Fitting a helical minibinder to a cell division protein from Erysipelothrix

A protein surface made of helices and an adjoining loop poses a mixed chemical problem. Its nonpolar side chains favor burial, while its charged groups and exposed backbone need new partners if they are to give up water. The target here, a cell division protein from Erysipelothrix, presents such a surface to an 86-residue minibinder. Every structure and every effect on binding below comes from a computer model's assessment, not from measurement.

The target sequence is MAQKLTVDMILNKEFHIDFKGYNAQEVDAFLDDVMKDYEAFQEIIAEQKTLLDRYEETLSNQKRMILEYEGKHRAVKDVQPTVSYVDLLKRVTKLEDEVFNNK

The starting binder sequence is SGGEDEEEAEAERRAARRGFNRILARSLVEAIQNGDRSLLLNARRLAGYMVEGVEPPEEEQERIVRETPSLRPLVEAANEAMRAQQ

A model of the two together, with the target as the first chain:
Amino acid sequence: MAQKLTVDMILNKEFHIDFKGYNAQEVDAFLDDVMKDYEAFQEIIAEQKTLLDRYEETLSNQKRMILEYEGKHRAVKDVQPTVSYVDLLKRVTKLEDEVFNNK
Amino acid sequence: SGGEDEEEAEAERRAARRGFNRILARSLVEAIQNGDRSLLLNARRLAGYMVEGVEPPEEEQERIVRETPSLRPLVEAANEAMRAQQ
């Protein structure tokens, strides 16, 4: 960041005051430097916003991957609490027995 | 004595302008730190009236205070500086 003016420099600035008042060139030059610092800060803020947007996209992708993993884990868990692996094998065996023995 | 009255009047004018400068400096720092473009442009416009040596028009004063309420002290300082000049 190419800051031309520090806070202290701005707070301590005293414009030359002569019989006619403020010197236009002095005031304009100082305020132009203030405007340049403002523009430089706005550019940095815009760059930081771009970076934050990229971070938000990364977090969104990571959240989606976690939700997909949790969805698979929850589906396996739901089958297990409802019907155990052993119970599923018993059901398959019973159906096989029905196919062979009933007809 | 006339000489002393004129020196006292000039000292009063310089003090009023220094008062404006101090408030202007604080306003500029605030505008930069907060990214407040309206504050920056309105403060600069008030400085422009000080360069021209005229009071800001009443409608300008009302607009500036309406748009940037924190600049009310700067508007008042500008008016004080211009009254001291007269």

The starting binder has no reliably modelled position on the target. Each step makes an edit to the template, meaning the best binder so far, and is judged against it.

The first step changes leucine's isomer, isoleucine 32, to leucine in the binder's first helix, and computed binding goes up. The binder now takes a defined position, with Leu32 against target Val34, Tyr38 and Phe41. Leucine branches farther from the backbone than isoleucine and is more at home in a helix, and either property may help it fit this nonpolar patch. The variant becomes the template.

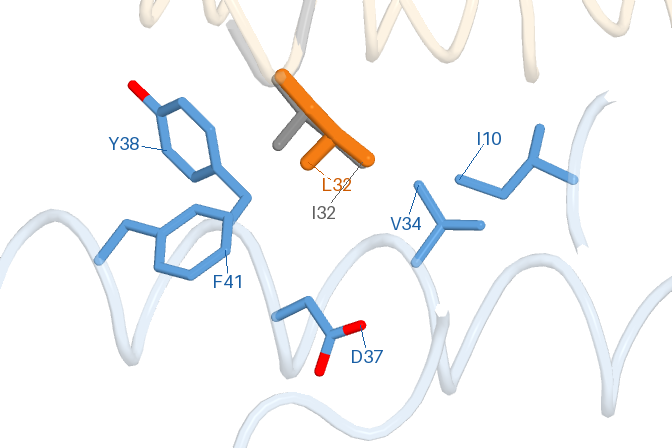
Binder isoleucine 32 to leucine, with the old side chain in gray, the new one in orange, and target Ile10, Val34, Asp37, Tyr38 and Phe41 in blue. Throughout, dashed lines are the polar contacts of just the one model drawn; a bond that most other predictions lack is treated as absent in the text.

Arginine 44 to asparagine, in the binder's second helix, brings a large predicted loss. In the template, Arg44 forms a salt bridge with target Asp32, lies against target Leu31 and hydrogen-bonds to that residue's backbone. The variant cannot be placed with confidence, probably because short, neutral asparagine supplies neither the reach nor the charge. Arginine stays.

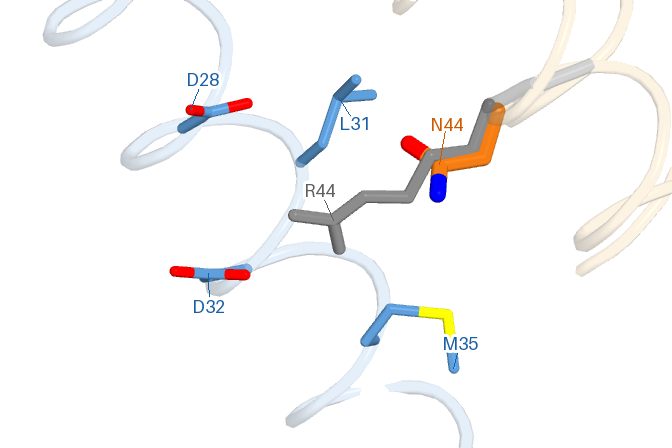
Binder arginine 44 to asparagine, beside target Asp28, Leu31, Asp32 and Met35.

With valine 51 to leucine, farther along the same helix, the modelled interaction gets much weaker. Binder Val51 rests on target Ala24 and Val27, whereas the leucine variant has no dependable position. Both side chains are nonpolar, so the likely difficulty is fitting a longer one into this space. The edit is dropped.

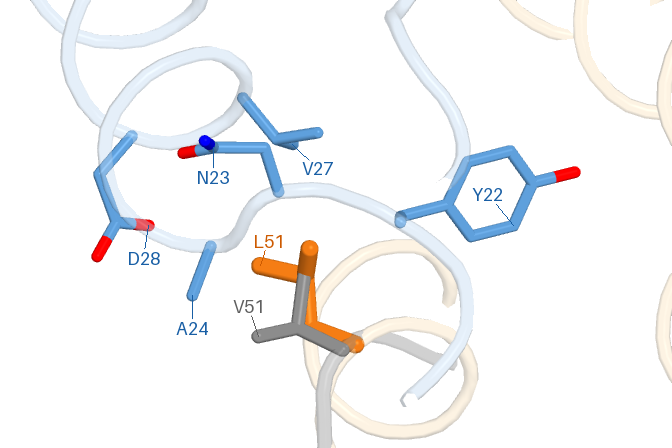
Binder valine 51 to leucine, near target Tyr22, Ala24 and Val27.

Glutamine 85 to serine, in the binder's fourth helix, is predicted to stabilize the complex. Neither residue keeps a lasting contact with the target. Elsewhere, binder Arg17 comes to rest on target Gly21, and binder Asn21 trades a hydrogen bond and packing with target Tyr22 for hydrogen bonds to the backbone of target Lys13 and Phe15. The contacts do not explain how so remote an edit acts. Ser85 joins Leu32 in the template.

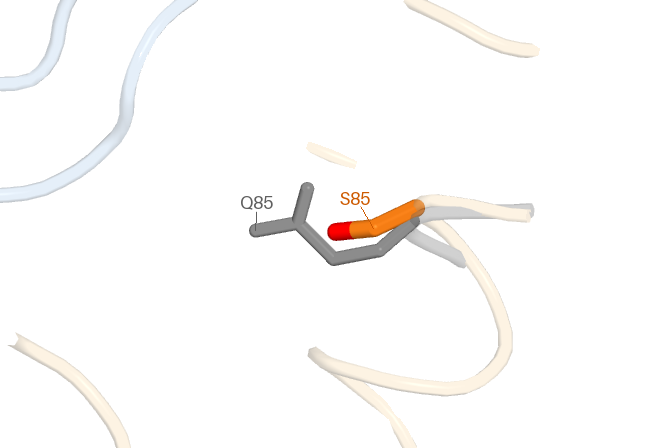
Binder glutamine 85 to serine, with no target residue close enough to be drawn.

Arginine 26 to glutamine, in the first helix, makes computed binding go down. Either side chain only grazes target Leu11. However, binder Asn21 returns to its earlier contacts with target Tyr22, and binder Arg17 leaves target Gly21. The cost may therefore arise indirectly, along the target's loop. The template keeps Arg26.

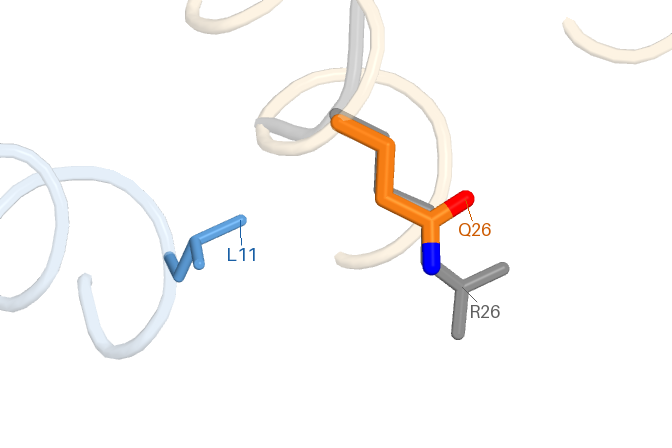
Binder arginine 26 to glutamine, beside target Leu11.

When the edit is alanine 25 to arginine, the modelled interface deteriorates sharply. The methyl group of Ala25, on the binder's first helix, sits against target Ile10 and Leu11. The variant has no credible docked arrangement, which suggests that this close, nonpolar contact leaves no room for a long, charged side chain. Alanine is retained.

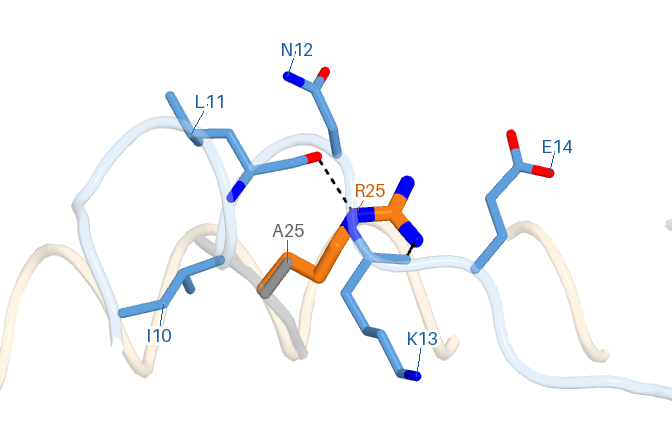
Binder alanine 25 to arginine, facing the target stretch from Ile10 to Glu14.

Arginine 26 to glutamate gives a predicted loss. The marginal contact with target Leu11 persists, but binder Arg17 again parts from target Gly21. Reversing a charge could be unfavorable near a target rich in acidic residues, although Arg26 has no salt bridge to the target to lose and its own contacts leave the result unexplained. The template is unchanged.

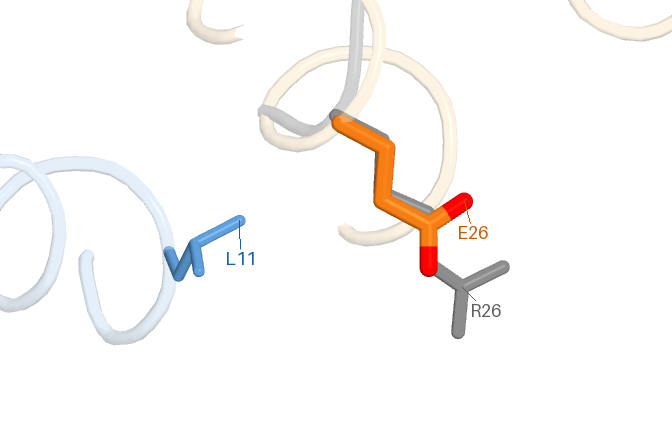
Binder arginine 26 to glutamate, beside target Leu11.

Arginine 44 to glutamate is predicted to destabilize the complex severely. A carboxylate replaces the positive group that pairs with target Asp32, and the binder's position becomes uncertain. Repulsion may contribute, but neutral asparagine also fares badly, so the simpler inference is that the site depends on what arginine provides. Glutamate is rejected.

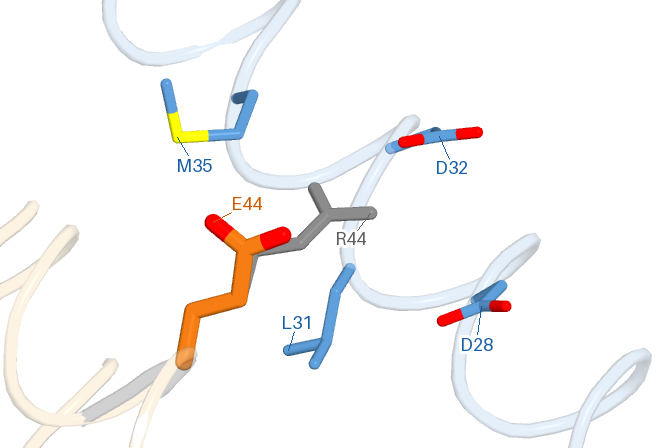
Binder arginine 44 to glutamate, beside target Asp28, Leu31, Asp32 and Met35.

After glutamine 33 to phenylalanine, late in the first helix, computed binding goes down steeply. Binder Gln33 makes only glancing contact with target Val7, yet the variant loses its defined placement. So faint a contact does not account for the result, though a rigid ring may be hard to accommodate at this edge. Glutamine stays.

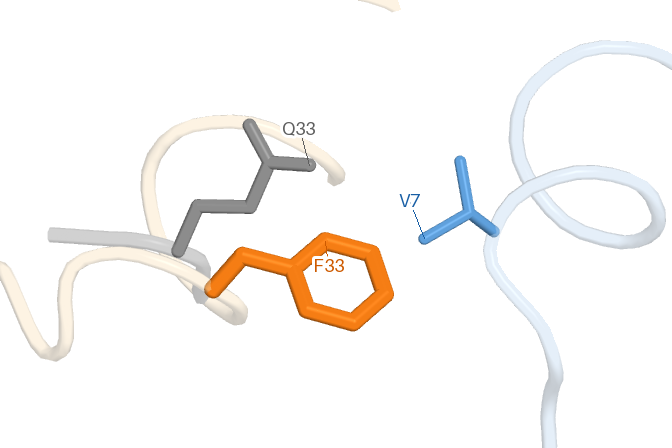
Binder glutamine 33 to phenylalanine, near target Val7.

Leucine 24 to isoleucine, also in the first helix, causes a large predicted loss. Binder Leu24 just brushes target Phe15, and with isoleucine no reliable complex emerges. Size and polarity are essentially unchanged, so branching next to the backbone may disturb the helix or its packing. The edit is not kept.

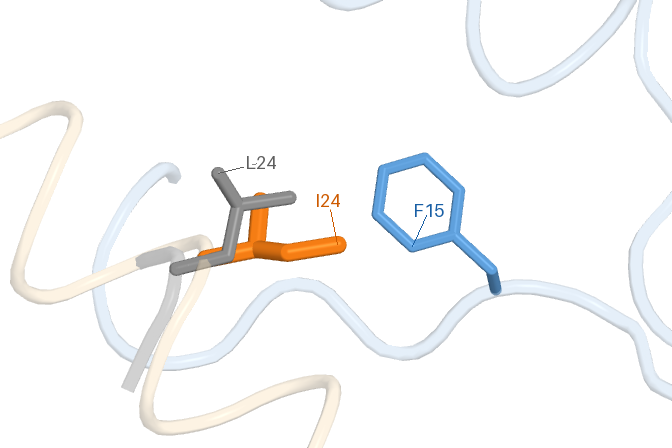
Binder leucine 24 to isoleucine, beside target Phe15.

With leucine 24 to tyrosine, the modelled interaction again gets far weaker. An aromatic ring might in principle extend the light contact with target Phe15, but the binder no longer settles in a clear position. Together with the isoleucine result, this suggests a need for leucine's particular shape. Leu24 remains in the template.

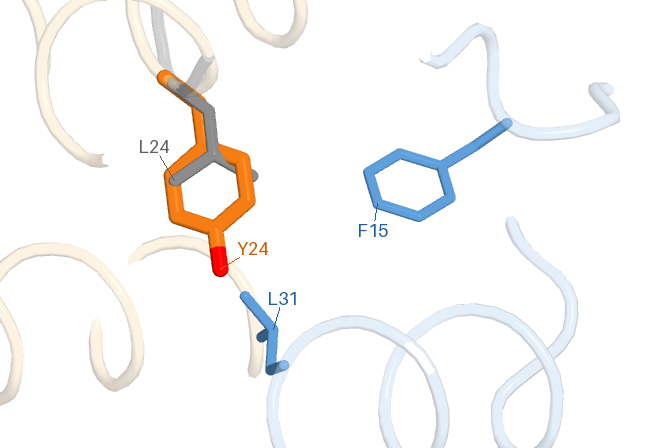
Binder leucine 24 to tyrosine, near target Phe15 and Leu31.

Arginine 17 to phenylalanine, earlier in the first helix, produces a large predicted gain. Binder Arg17 lies against target Ile17 and Gly21, and its backbone hydrogen-bonds to target Tyr22. Phenylalanine preserves all of this and adds packing against Tyr22. Around it, binder Arg13 gains a hydrogen bond to the backbone of target Asp18, binder Leu24 closes onto target Phe15, and binder Met50 forms a backbone-to-backbone hydrogen bond with target Tyr22. A flat, uncharged ring plausibly seats the target's loop better than a flexible cation, helping nearby groups align. Phe17 is carried forward with Leu32 and Ser85.

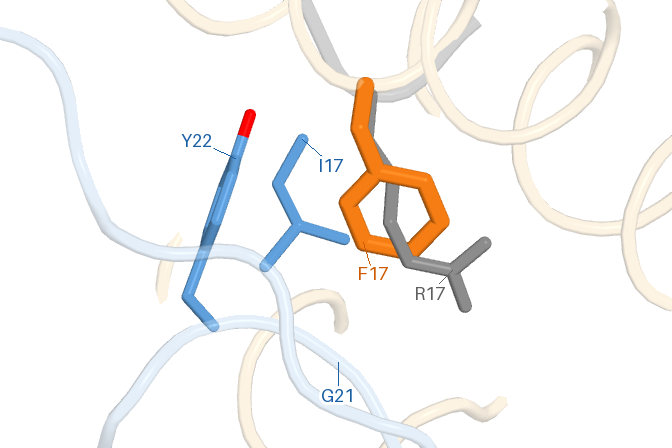
Binder arginine 17 to phenylalanine, with target Ile17, Gly21 and Tyr22.

Leucine 40 to isoleucine, in the second helix, leaves computed binding about the same. Both isomers touch target Met35 and Tyr38, and isoleucine also reaches target Val34. Meanwhile, binder Leu28 shifts from target Ile10 to Phe30, and binder Arg44 loses its hydrogen bond to the backbone of target Leu31. These changes appear to cancel, and the template keeps leucine.

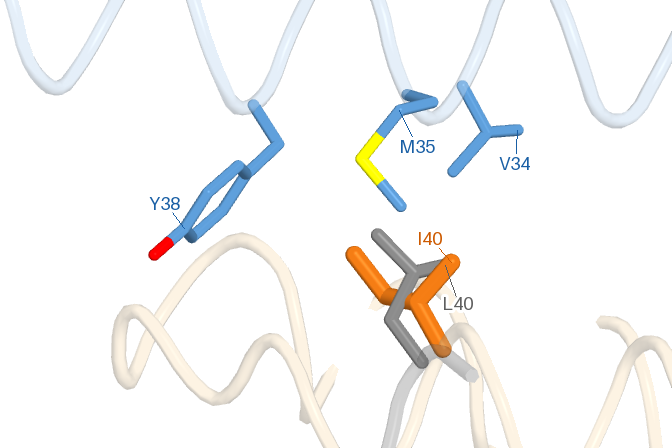
Binder leucine 40 to isoleucine, with target Val34, Met35 and Tyr38.

Arginine 26 to tyrosine makes no appreciable difference to predicted binding. The ring lies against target Leu11, which arginine only skims. A positive charge is thus dispensable here, at least in this template. The added packing may offset the removal of arginine in a way that glutamine and glutamate do not. The edit is not adopted.

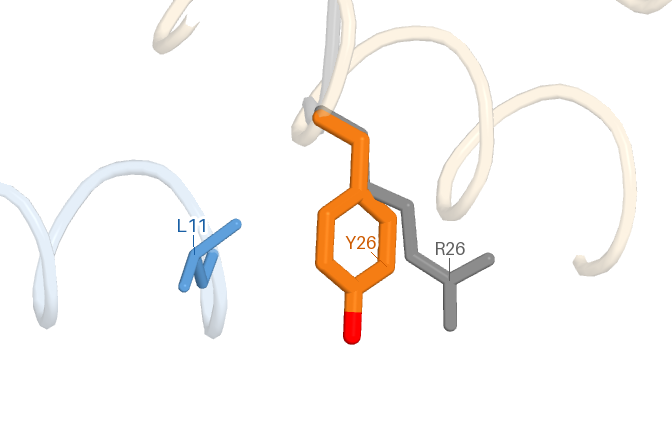
Binder arginine 26 to tyrosine, beside target Leu11.

After asparagine 21 to glycine, in the first helix, the modelled interaction holds roughly steady. The hydrogen bonds to the backbone of target Lys13 and Phe15 disappear, as does the packing of binder residues 21 and 24 against Phe15. The bond from the backbone of binder residue 21 to target Tyr22 survives. Asparagine's hydrogen bonds may do little more than repay the cost of shedding water, which cautions against crediting them for the predicted gain with Ser85. The template retains Asn21.

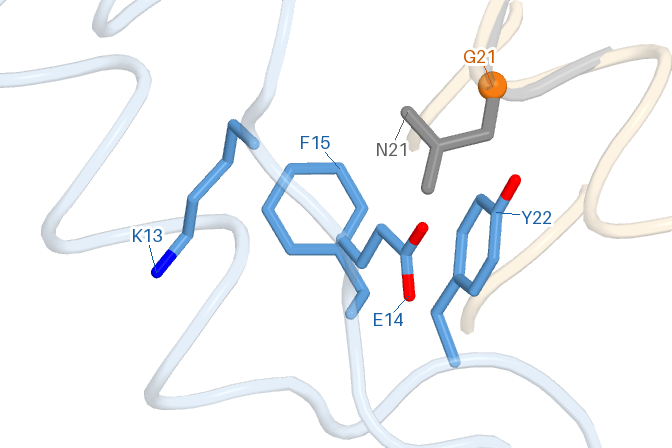
Binder asparagine 21 to glycine, with target Lys13, Glu14, Phe15 and Tyr22.

Valine 51 to aspartate makes the modelled interface deteriorate badly. In the current template, Val51 nestles against target Tyr22, Ala24 and Val27, while the aspartate variant has no trustworthy placement. Aspartate is close to valine in size, but burying its charge is probably costly. Taken with the leucine result, this points to a site for something both compact and nonpolar. Valine stays.

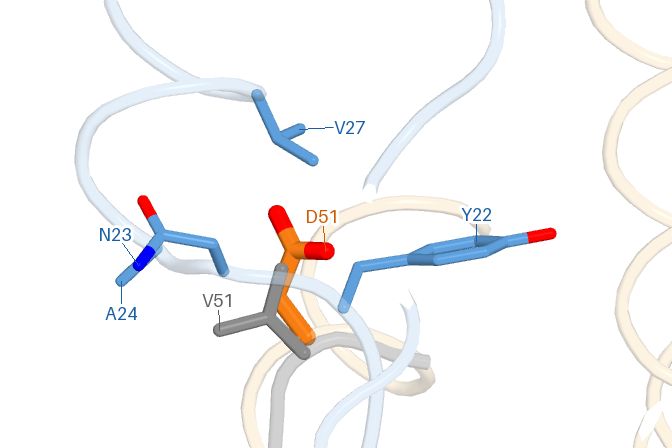
Binder valine 51 to aspartate, with target Tyr22, Asn23, Ala24 and Val27.

Aspartate 36 to phenylalanine, in the loop between the binder's first and second helices, is predicted to destabilize the complex greatly. Binder Asp36 scarcely meets target Tyr38, so direct contacts do not explain why the variant lacks a settled position. Aspartate often supports turns and caps the start of a helix, and phenylalanine may remove such support. The edit is discarded.

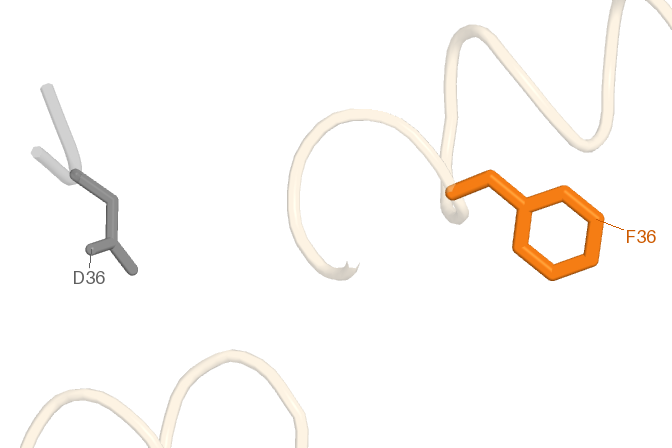
Binder aspartate 36 to phenylalanine, with no target residue close enough to be drawn.

Leucine 28 to valine, in the first helix, gives neither a clear predicted gain nor a loss. Binder Leu28 contacts target Ile10, Leu31 and Val34. The shorter valine gives up Leu31 but keeps the others, and binder Leu40 now reaches target Val34, perhaps in compensation. The template keeps leucine.

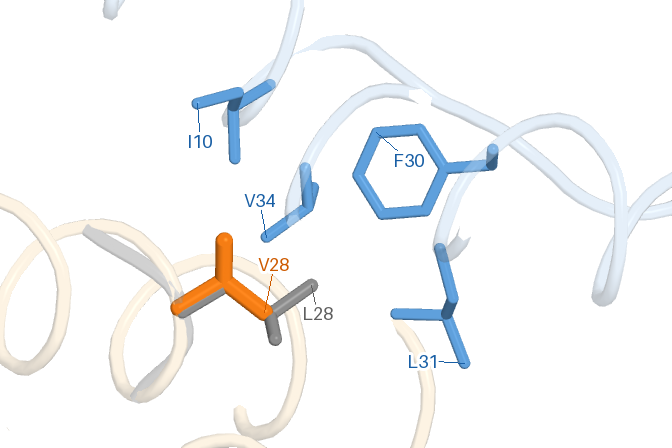
Binder leucine 28 to valine, with target Ile10, Phe30, Leu31 and Val34.

The best design of the series combines isoleucine 32 to leucine, glutamine 85 to serine and arginine 17 to phenylalanine. Its predicted binding is far better than that of the start, and its interface is modelled with confidence.

Its sequence is SGGEDEEEAEAERRAAFRGFNRILARSLVEALQNGDRSLLLNARRLAGYMVEGVEPPEEEQERIVRETPSLRPLVEAANEAMRASQ

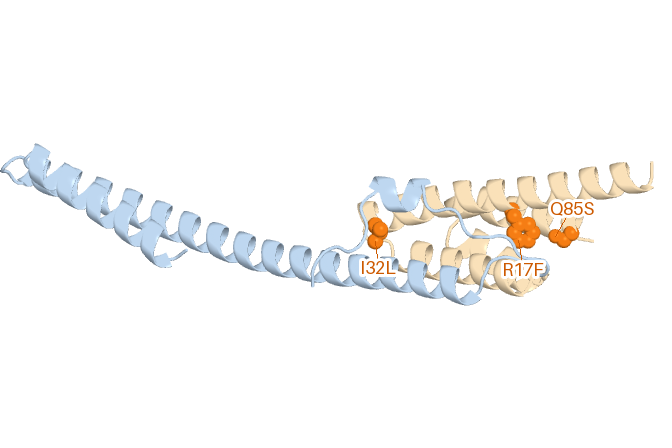
The whole final complex, with the target in pale blue, the binder in pale orange, and the edited binder side chains Phe17, Leu32 and Ser85 as orange spheres.

Against the target's helices, the predictions favor a closely fitted nonpolar face. On the binder, that means leucine at 32 for target Val34, Tyr38 and Phe41, a small alanine at 25 for target Ile10 and Leu11, and a compact valine at 51 for target Tyr22, Ala24 and Val27. Binder positions 28 and 40 share in this packing but tolerate valine and isoleucine, respectively. Beside them, arginine is favored at binder position 44, where it pairs with target Asp28 and Asp32 in the final model.

Along the target's loop, the predictions favor phenylalanine at binder position 17, against target Ile17, Gly21 and Tyr22, and leucine at binder position 24, against target Phe15. Hydrogen bonds from the binder's backbone to target Tyr22 accompany this packing, while the side chain of binder Asn21 appears dispensable.

The predictions disfavor binders that lose Arg44, carry a bulky charged residue at 25, lengthen or charge the side chain at 51, put isoleucine or tyrosine at 24, or put glutamine or glutamate at 26. They also disfavor phenylalanine in place of binder Gln33 or Asp36, so a residue that hardly meets the target is not necessarily free to change.